The surface we are looking at is a patch of strands and loops on a MoaD/ThiS family protein from Gammaproteobacteria bacterium. One side is rich in acidic residues, while the other offers isoleucine, leucine and histidine side chains. An antibody Fv covers it, with the heavy chain mostly over the acidic side.

Here is the target: MARVFIPDHLASVTDNVREVEVMASTFRELVQKLDERFPGAAEAIMGKVAVAIDGDIIHDPFLDPLEADSEVHFLHRIEGG

And here is the starting antibody: VH: EVQLLESGGGLVQPGGSLRLSCAASGFTVSSRAMSWVRQAPGKGLEWVSAISSRGGSTYYADSVKGRFTISRDNSKNTLYLQMNSLRAEDTAVYYCAKNYTILAYWGQGTLVTVSS VL: DIQMTQSPSSLSASVGDRVTITCRASQSISDYLNWYQQKPGKAPKLLIYAASSLASGVPSRFSGSGSGTDFTLTISSLQPEDFATYYCQQFSDSSRITFGQGTKVEIK

Here is the predicted structure of the unmutated complex.
Amino acid sequence: MARVFIPDHLASVTDNVREVEVMASTFRELVQKLDERFPGAAEAIMGKVAVAIDGDIIHDPFLDPLEADSEVHFLHRIEGG
Amino acid sequence: EVQLLESGGGLVQPGGSLRLSCAASGFTVSSRAMSWVRQAPGKGLEWVSAISSRGGSTYYADSVKGRFTISRDNSKNTLYLQMNSLRAEDTAVYYCAKNYTILAYWGQGTLVTVSS
Amino acid sequence: DIQMTQSPSSLSASVGDRVTITCRASQSISDYLNWYQQKPGKAPKLLIYAASSLASGVPSRFSGSGSGTDFTLTISSLQPEDFATYYCQQFSDSSRITFGQGTKVEIK
Repeated sequence: MARVFIPDHLASVTDNVREVEVMASTFRELVQKLDERFPGAAEAIMGKVAVAIDGDIIHDPFLDPLEADSEVHFLHRIEGG
Repeated sequence: EVQLLESGGGLVQPGGSLRLSCAASGFTVSSRAMSWVRQAPGKGLEWVSAISSRGGSTYYADSVKGRFTISRDNSKNTLYLQMNSLRAEDTAVYYCAKNYTILAYWGQGTLVTVSS
Repeated sequence: DIQMTQSPSSLSASVGDRVTITCRASQSISDYLNWYQQKPGKAPKLLIYAASSLASGVPSRFSGSGSGTDFTLTISSLQPEDFATYYCQQFSDSSRITFGQGTKVEIK
């Protein structure tokens, strides 16, 4: 299960849940499963965030692969980065 | 549970070499970003080197570039730092960390002393 | 190279005090900044990631704020276990992360 860390600017979407475990093999699947649990999550996240997946920052995540035990931190997007 | 254990530190003369090891458990080193951070006695934290999770890109601080090499051995689930041409200013406690952008997991460190 | 400058280098405070530590980046880093606590003889411990997000298990008396170049770590009511050295760290340039020089918080 991937460990997903929810920063302050997304906390309202997850009802202040800050850490979630999700079974997903791609970033898109992870967001889909978050949306099933927290309605509105996909709209708040897809195309609007950067992400650190296992320490690597991905500025425009989509089908990026996840592994078992991946750690996922949502971040603000940096424009032009 | 994530655990990191550094080893290989010790006393070495200037110009000498050491290889530090960081044995990992609770995750697979080959699929994760990893880093080395050092701290000279009484001084602050200084990032030394990192290896990315994807593509295995390596990064080095200017102070060690060309002298230190980060690597990993997937069969032993171990991260290495090969340190060559050691100088007195390399004297520090060397920490291994999981990740290199957000460092939530650290080892306990291993002391390297470079002295004539 | 993104230089991180902490202020003050050290401070003395009493239990119960509100403590504020600042960190300034030499260029904009958005909110790509972390804070760490380190006690003597121990590895650093992550307190705050991405400027304001509290790490797991960290007491709520710790908070972070800022974006761009100016960042603040606040301890709302200093406790005996909070006497330590604090470091900021940028990850906006993920090929060359850098730490601030540290702020030592001591008993007054």

Residues are numbered sequentially along each chain, without an antibody numbering scheme. Every structure and binding effect here is computed, and only experiments could confirm them. Each step is compared with the baseline, the best design up to that point.

## Step 1: Heavy-chain 53

We begin with heavy-chain Ser53Leu, which is predicted to bind more loosely than the baseline. This CDR-H2 serine hydrogen-bonds to target Asp56 through both backbone and side chain. Leucine cannot supply the side-chain bond and puts a greasy group beside a charge. That is a plausible cost, though the variant has no reliable pose to inspect. Serine stays.

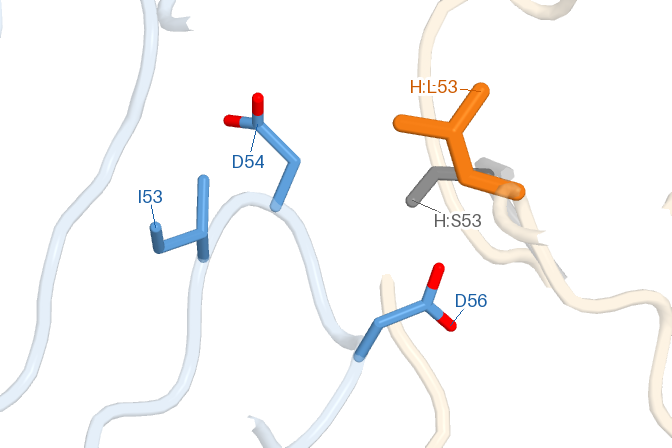
Heavy-chain Ser53Leu beside target Ile53, Asp54 and Asp56, with the old side chain gray, the new one orange and target residues blue. The close-ups each come from a single predicted structure, whose polar contacts are dashed; the discussion ignores those that don't recur across predictions.

## Step 2: Heavy-chain 99, light-chain 91

With heavy-chain Asn99Glu/light-chain Phe91Ile, predicted binding weakens sharply. In the baseline, Asn99 of CDR-H3 grazes target Asp54 and Gly55, while Phe91 of CDR-L3 rests against target Ile57 and Leu75. Losing the broad aromatic ring could leave that hydrophobic patch poorly covered, but the variant's pose is uncertain and either substitution could be responsible. We keep neither.

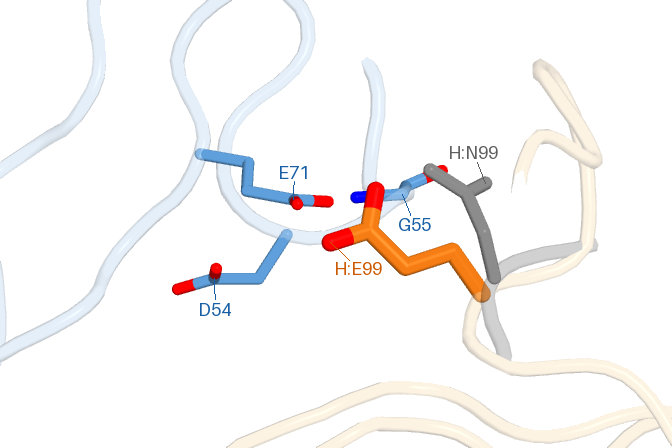
Heavy-chain Asn99Glu, overlaid on the baseline pose, near target Asp54, Gly55 and Glu71.

## Step 3: Light-chain 50 and 94

As for light-chain Ala50Tyr/Ser94Asn, modelled binding suffers badly. Both original residues are small and make only glancing contact, Ala50 in CDR-L2 with target Leu75 and Ser94 in CDR-L3 with target Ile57. Larger side chains may crowd these spots, although no dependable structure emerges to show it. The baseline stands.

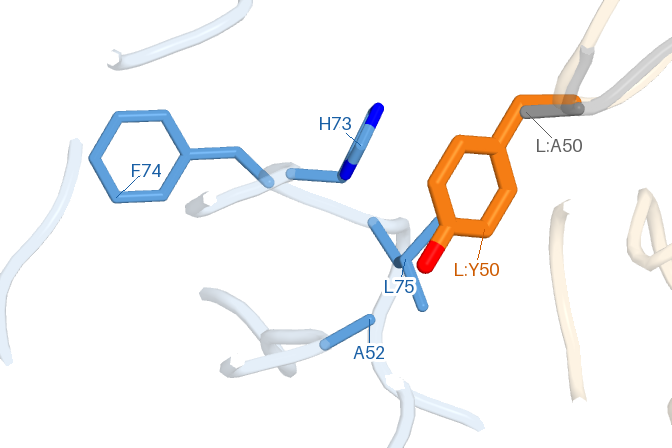
Light-chain Ala50Tyr, overlaid on the baseline pose, near target Ala52, His73, Phe74 and Leu75.

## Step 4: Heavy-chain 32, light-chain 49

The heavy-chain Arg32Tyr/light-chain Tyr49Val variant is expected to be far less able to bind. Arg32, in CDR-H1, forms a salt bridge with target Asp54 and lies against target Asp69. Framework Tyr49 leans on target His73. The pair removes a charge at one site and an aromatic ring at the other, and without a trustworthy pose we cannot say which matters. Both are dropped.

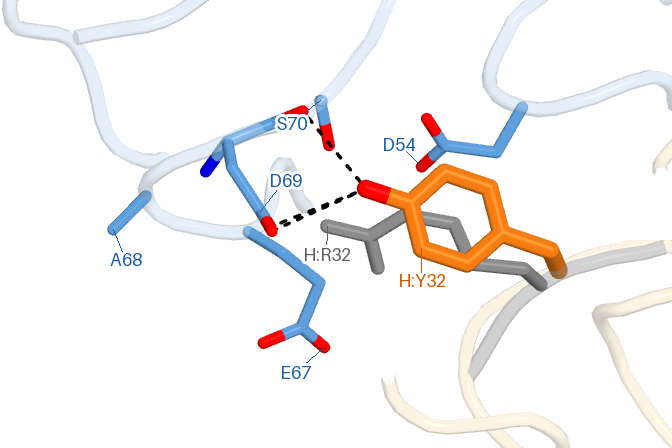
Heavy-chain Arg32Tyr among target Asp54, Glu67, Asp69 and Ser70.

## Step 5: Heavy-chain 101, light-chain 53

Next comes heavy-chain Thr101Leu/light-chain Ser53Ile, predicted to be much looser than the baseline. Thr101, in CDR-H3, hydrogen-bonds to the backbone of target Gly55 and touches target Ile57. Ser53, in CDR-L2, bonds to the backbone of target Asp8. Both replacements lack hydroxyls and may leave those backbone groups without partners, though the variant cannot be placed with confidence. Neither is kept.

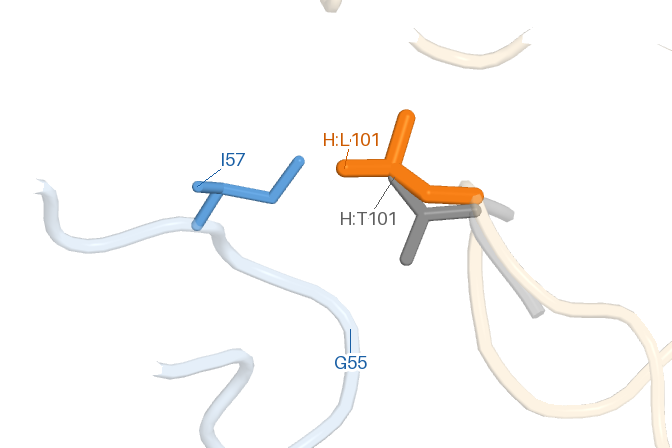
Heavy-chain Thr101Leu, overlaid on the baseline pose, beside target Gly55 and Ile57.

## Step 6: Heavy-chain 99 and 105

With heavy-chain Asn99Gly/Tyr105His, computed binding falls steeply. Asn99 makes little contact, but Tyr105, also in CDR-H3, hydrogen-bonds to target Arg3 and Glu71. Histidine may be too short to reach them, and glycine may loosen the loop. Again there is no convincing pose to test either idea, and the baseline holds.

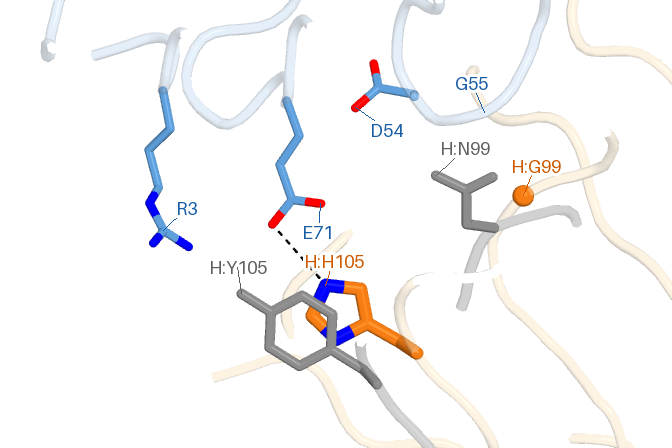
Heavy-chain Asn99Gly/Tyr105His with target Arg3, Asp54, Gly55 and Glu71.

## Step 7: Heavy-chain 31 and 32

Turning to heavy-chain Ser31Thr/Arg32His, predicted binding improves. Thr31 gives up serine's hydrogen bond to target Glu67. His32 trades arginine's salt bridge for hydrogen bonds to target Asp54 and the backbone of target Asp69, still nestling against both.

Nearby, heavy-chain Thr28 gains a backbone hydrogen bond to target Asp69, and heavy-chain Arg54 leaves target Pro65 for salt bridges with target Asp54 and Glu67. A compact polar ring may suit this acidic corner, but the credit belongs to the pair, which enters the baseline.

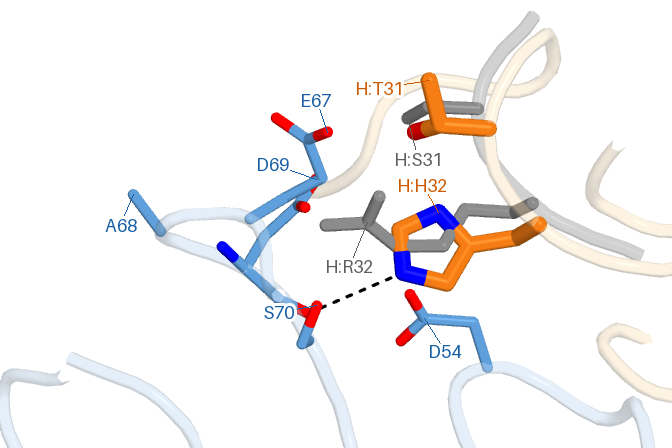
Heavy-chain Ser31Thr/Arg32His facing target Asp54, Glu67, Asp69 and Ser70.

## Step 8: Heavy-chain 99 and 100

The heavy-chain Asn99Asp/Tyr100Lys variant is predicted to be better able to bind. In CDR-H3, Tyr100 only skims target Gly55 and Asp56, whereas Lys100 forms a salt bridge with that aspartate. Asp99 brings a like charge close to target Glu71, normally a liability.

Light-chain Ser94 also settles against target Ile57, while heavy-chain Thr101 loses its bond to target Gly55. The salt bridge plausibly outweighs the costs, though neither substitution is tested alone. We carry both forward.

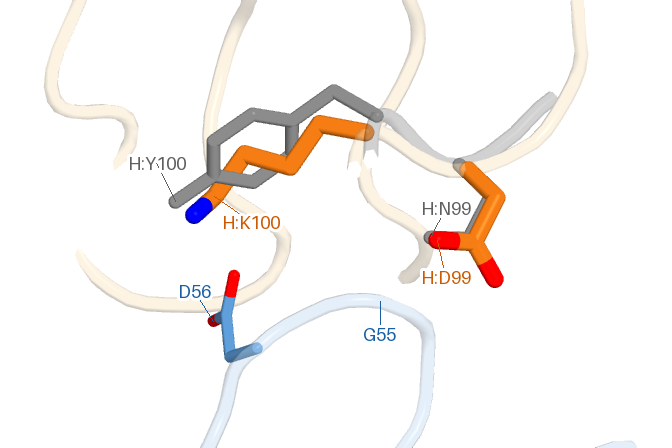
Heavy-chain Asn99Asp/Tyr100Lys beside target Gly55 and Asp56.

## Step 9: Heavy-chain 101, light-chain 29

Now take heavy-chain Thr101Ile/light-chain Ile29Ser, expected to be looser than the baseline. Ile101 keeps threonine's contact with target Ile57 and adds target Gly55. In CDR-L1, Ser29 loses isoleucine's faint touch on target Ile78, and light-chain Ser94 slips off target Ile57. These contacts do not clearly explain the result, though Ile29 may help support its own loop. We discard the pair.

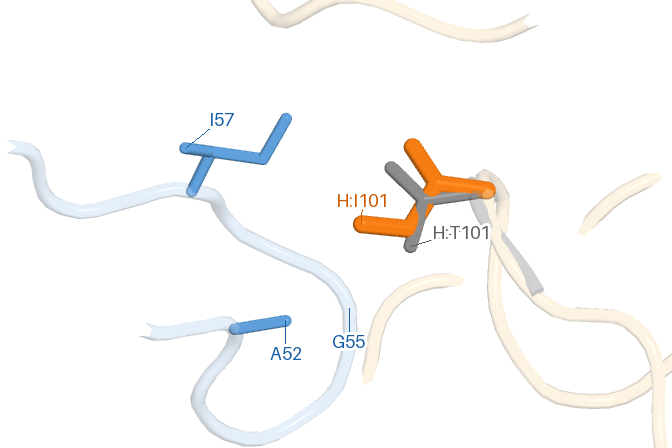
Heavy-chain Thr101Ile near target Ala52, Gly55 and Ile57.

## Step 10: Light-chain 92

With light-chain Ser92Ile, modelled binding improves. Serine at this CDR-L3 position hardly reaches target Ile78, but isoleucine sits against it. Heavy-chain Tyr105 also picks up a hydrogen bond to target Glu71, and light-chain Ser53 meets target Pro7. Here a single substitution earns the gain, probably by burying one hydrophobic side chain against another. It joins the baseline.

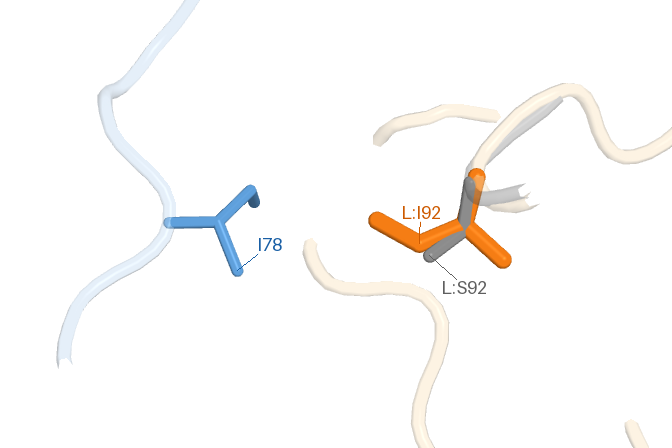
Light-chain Ser92Ile next to target Ile78.

## Step 11: Light-chain 94

In the case of light-chain Ser94Phe, predicted binding suffers. Serine lies against target Ile57, yet phenylalanine finds no lasting contact with the target. Heavy-chain Lys100 draws closer to target Gly55 and Asp56, apparently without compensating. A hydrophobic neighbor helps only if the new side chain fits against it, and this ring seems not to. Serine stays.

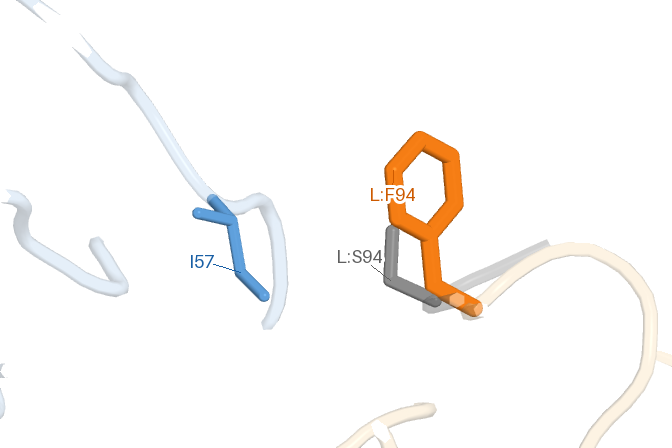
Light-chain Ser94Phe with target Ile57.

## Step 12: Heavy-chain 52 and 99

The heavy-chain Ser52His/Asp99Gln variant is expected to bind far less well. Both original residues sit at the fringe of contact. His52, in CDR-H2, now presses on target Asp56 and hydrogen-bonds to it, while Gln99 touches target Gly55 and bonds to target Glu71.

Elsewhere, light-chain Tyr49 loses target Pro7 and light-chain Ser94 loses target Ile57. The local gains cannot explain the drop, so perhaps the extra bulk shifts the whole antibody. The baseline is unchanged.

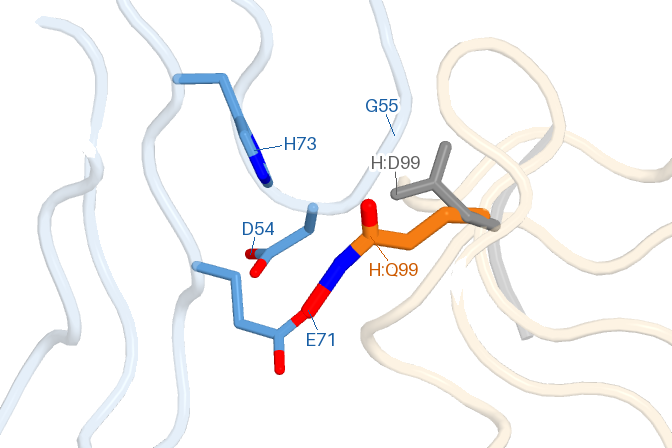
Heavy-chain Asp99Gln among target Asp54, Gly55, Glu71 and His73.

## Step 13: Heavy-chain 54

Consider heavy-chain Arg54Lys, predicted to be much looser than the baseline. By now this CDR-H2 arginine is back against target Pro65, hydrogen-bonding to its backbone. Lysine scarcely reaches the proline, and light-chain Tyr49 loses target Pro7. Since the charge is conserved, arginine's reach and flat, hydrogen-bonding tip are likely what matter. We keep the arginine.

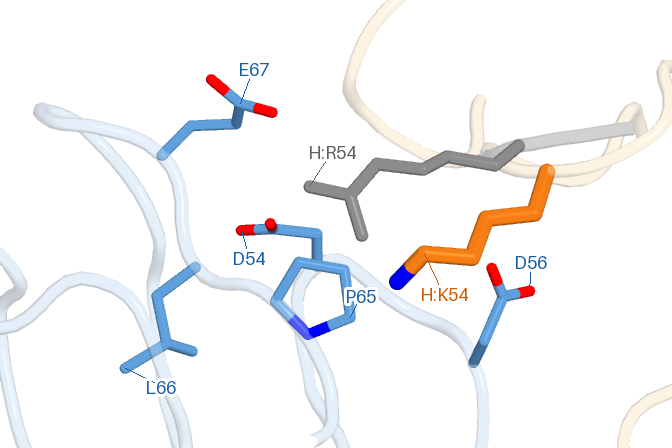
Heavy-chain Arg54Lys near target Asp54, Asp56, Pro65 and Glu67.

## Step 14: Light-chain 49 and 91

With light-chain Tyr49Met/Phe91Leu, computed binding weakens greatly. Tyr49 spans target Pro7 and His73, whereas methionine just brushes the histidine. Phe91 spans target Ile57 and Leu75, whereas leucine retains only the isoleucine. Heavy-chain hydrogen bonds also rearrange, with His32 losing target Asp54 and Tyr105 losing target Glu71. Broad rings seem to matter here, consistent with steps 2 and 4, though neither site is changed alone. Both aromatics stay.

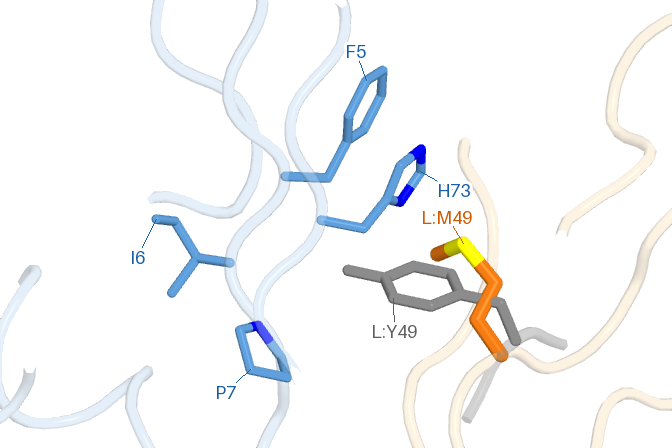
Light-chain Tyr49Met beside target Phe5, Ile6, Pro7 and His73.

## Step 15: Heavy-chain 99, light-chain 94

As for heavy-chain Asp99Leu/light-chain Ser94Gly, predicted binding suffers heavily. Leu99 presses against target Asp54 and Gly55, which aspartate only grazes. Gly94 loses serine's contact with target Ile57, and light-chain Tyr49 comes off target Pro7. Burying a carboxylate under leucine may be costly, as may the lost light-chain contacts. Neither substitution is kept.

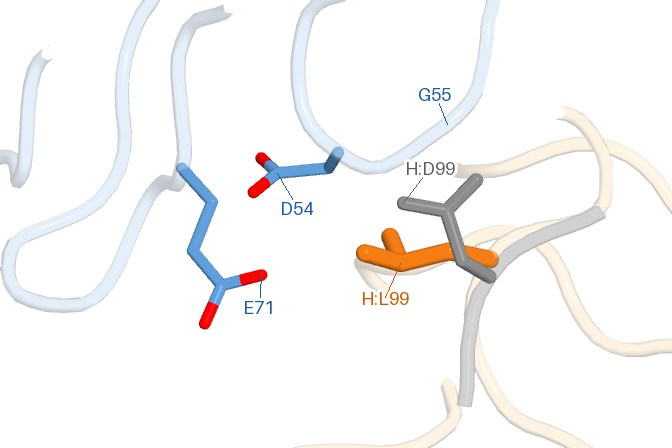
Heavy-chain Asp99Leu near target Asp54, Gly55 and Glu71.

## What the target wants

The best design is the baseline from step 10, carrying heavy-chain Ser31Thr/Arg32His/Asn99Asp/Tyr100Lys and light-chain Ser92Ile. It has a confidently modelled interface and is predicted to bind far better than the starting antibody.

Here is its sequence: VH: EVQLLESGGGLVQPGGSLRLSCAASGFTVSTHAMSWVRQAPGKGLEWVSAISSRGGSTYYADSVKGRFTISRDNSKNTLYLQMNSLRAEDTAVYYCAKDKTILAYWGQGTLVTVSS VL: DIQMTQSPSSLSASVGDRVTITCRASQSISDYLNWYQQKPGKAPKLLIYAASSLASGVPSRFSGSGSGTDFTLTISSLQPEDFATYYCQQFIDSSRITFGQGTKVEIK

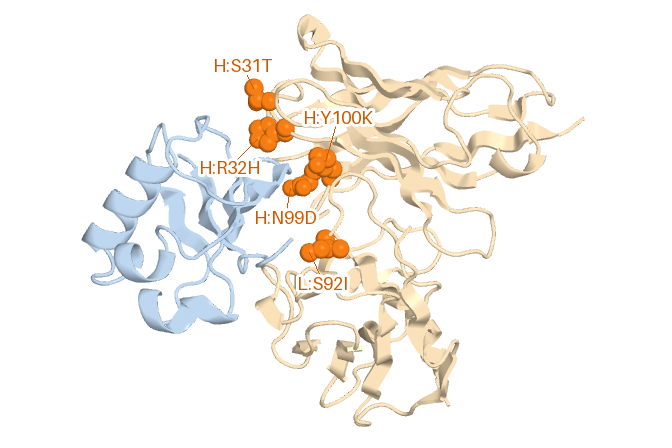
The final complex, with the target pale blue, the antibody pale orange and side chains that differ from the start as orange spheres.

On the acidic side, the predictions favor well-placed polar and basic heavy-chain residues. His32 meets target Asp54 and Asp69, Ser53 and Lys100 meet target Asp56, and Lys98 and Tyr105 meet target Glu71. Position 54 favors arginine, which reaches the backbone of target Pro65.

On the hydrophobic side, they favor broad light-chain coverage. Tyr32 and Phe91 lie over target Ile57 and Leu75, Tyr49 over target Pro7 and His73, and Ile92 against target Ile78. Position 94 does best with a small serine.

The predictions argue against leucine at heavy-chain 53, lysine at heavy-chain 54 and phenylalanine at light-chain 94. More tentatively, since the evidence comes from pairs, they discourage removing the light-chain aromatics, enlarging heavy-chain 99 or making heavy-chain 101 more hydrophobic. Above all, they favor new contacts that leave the rest of the interface well seated.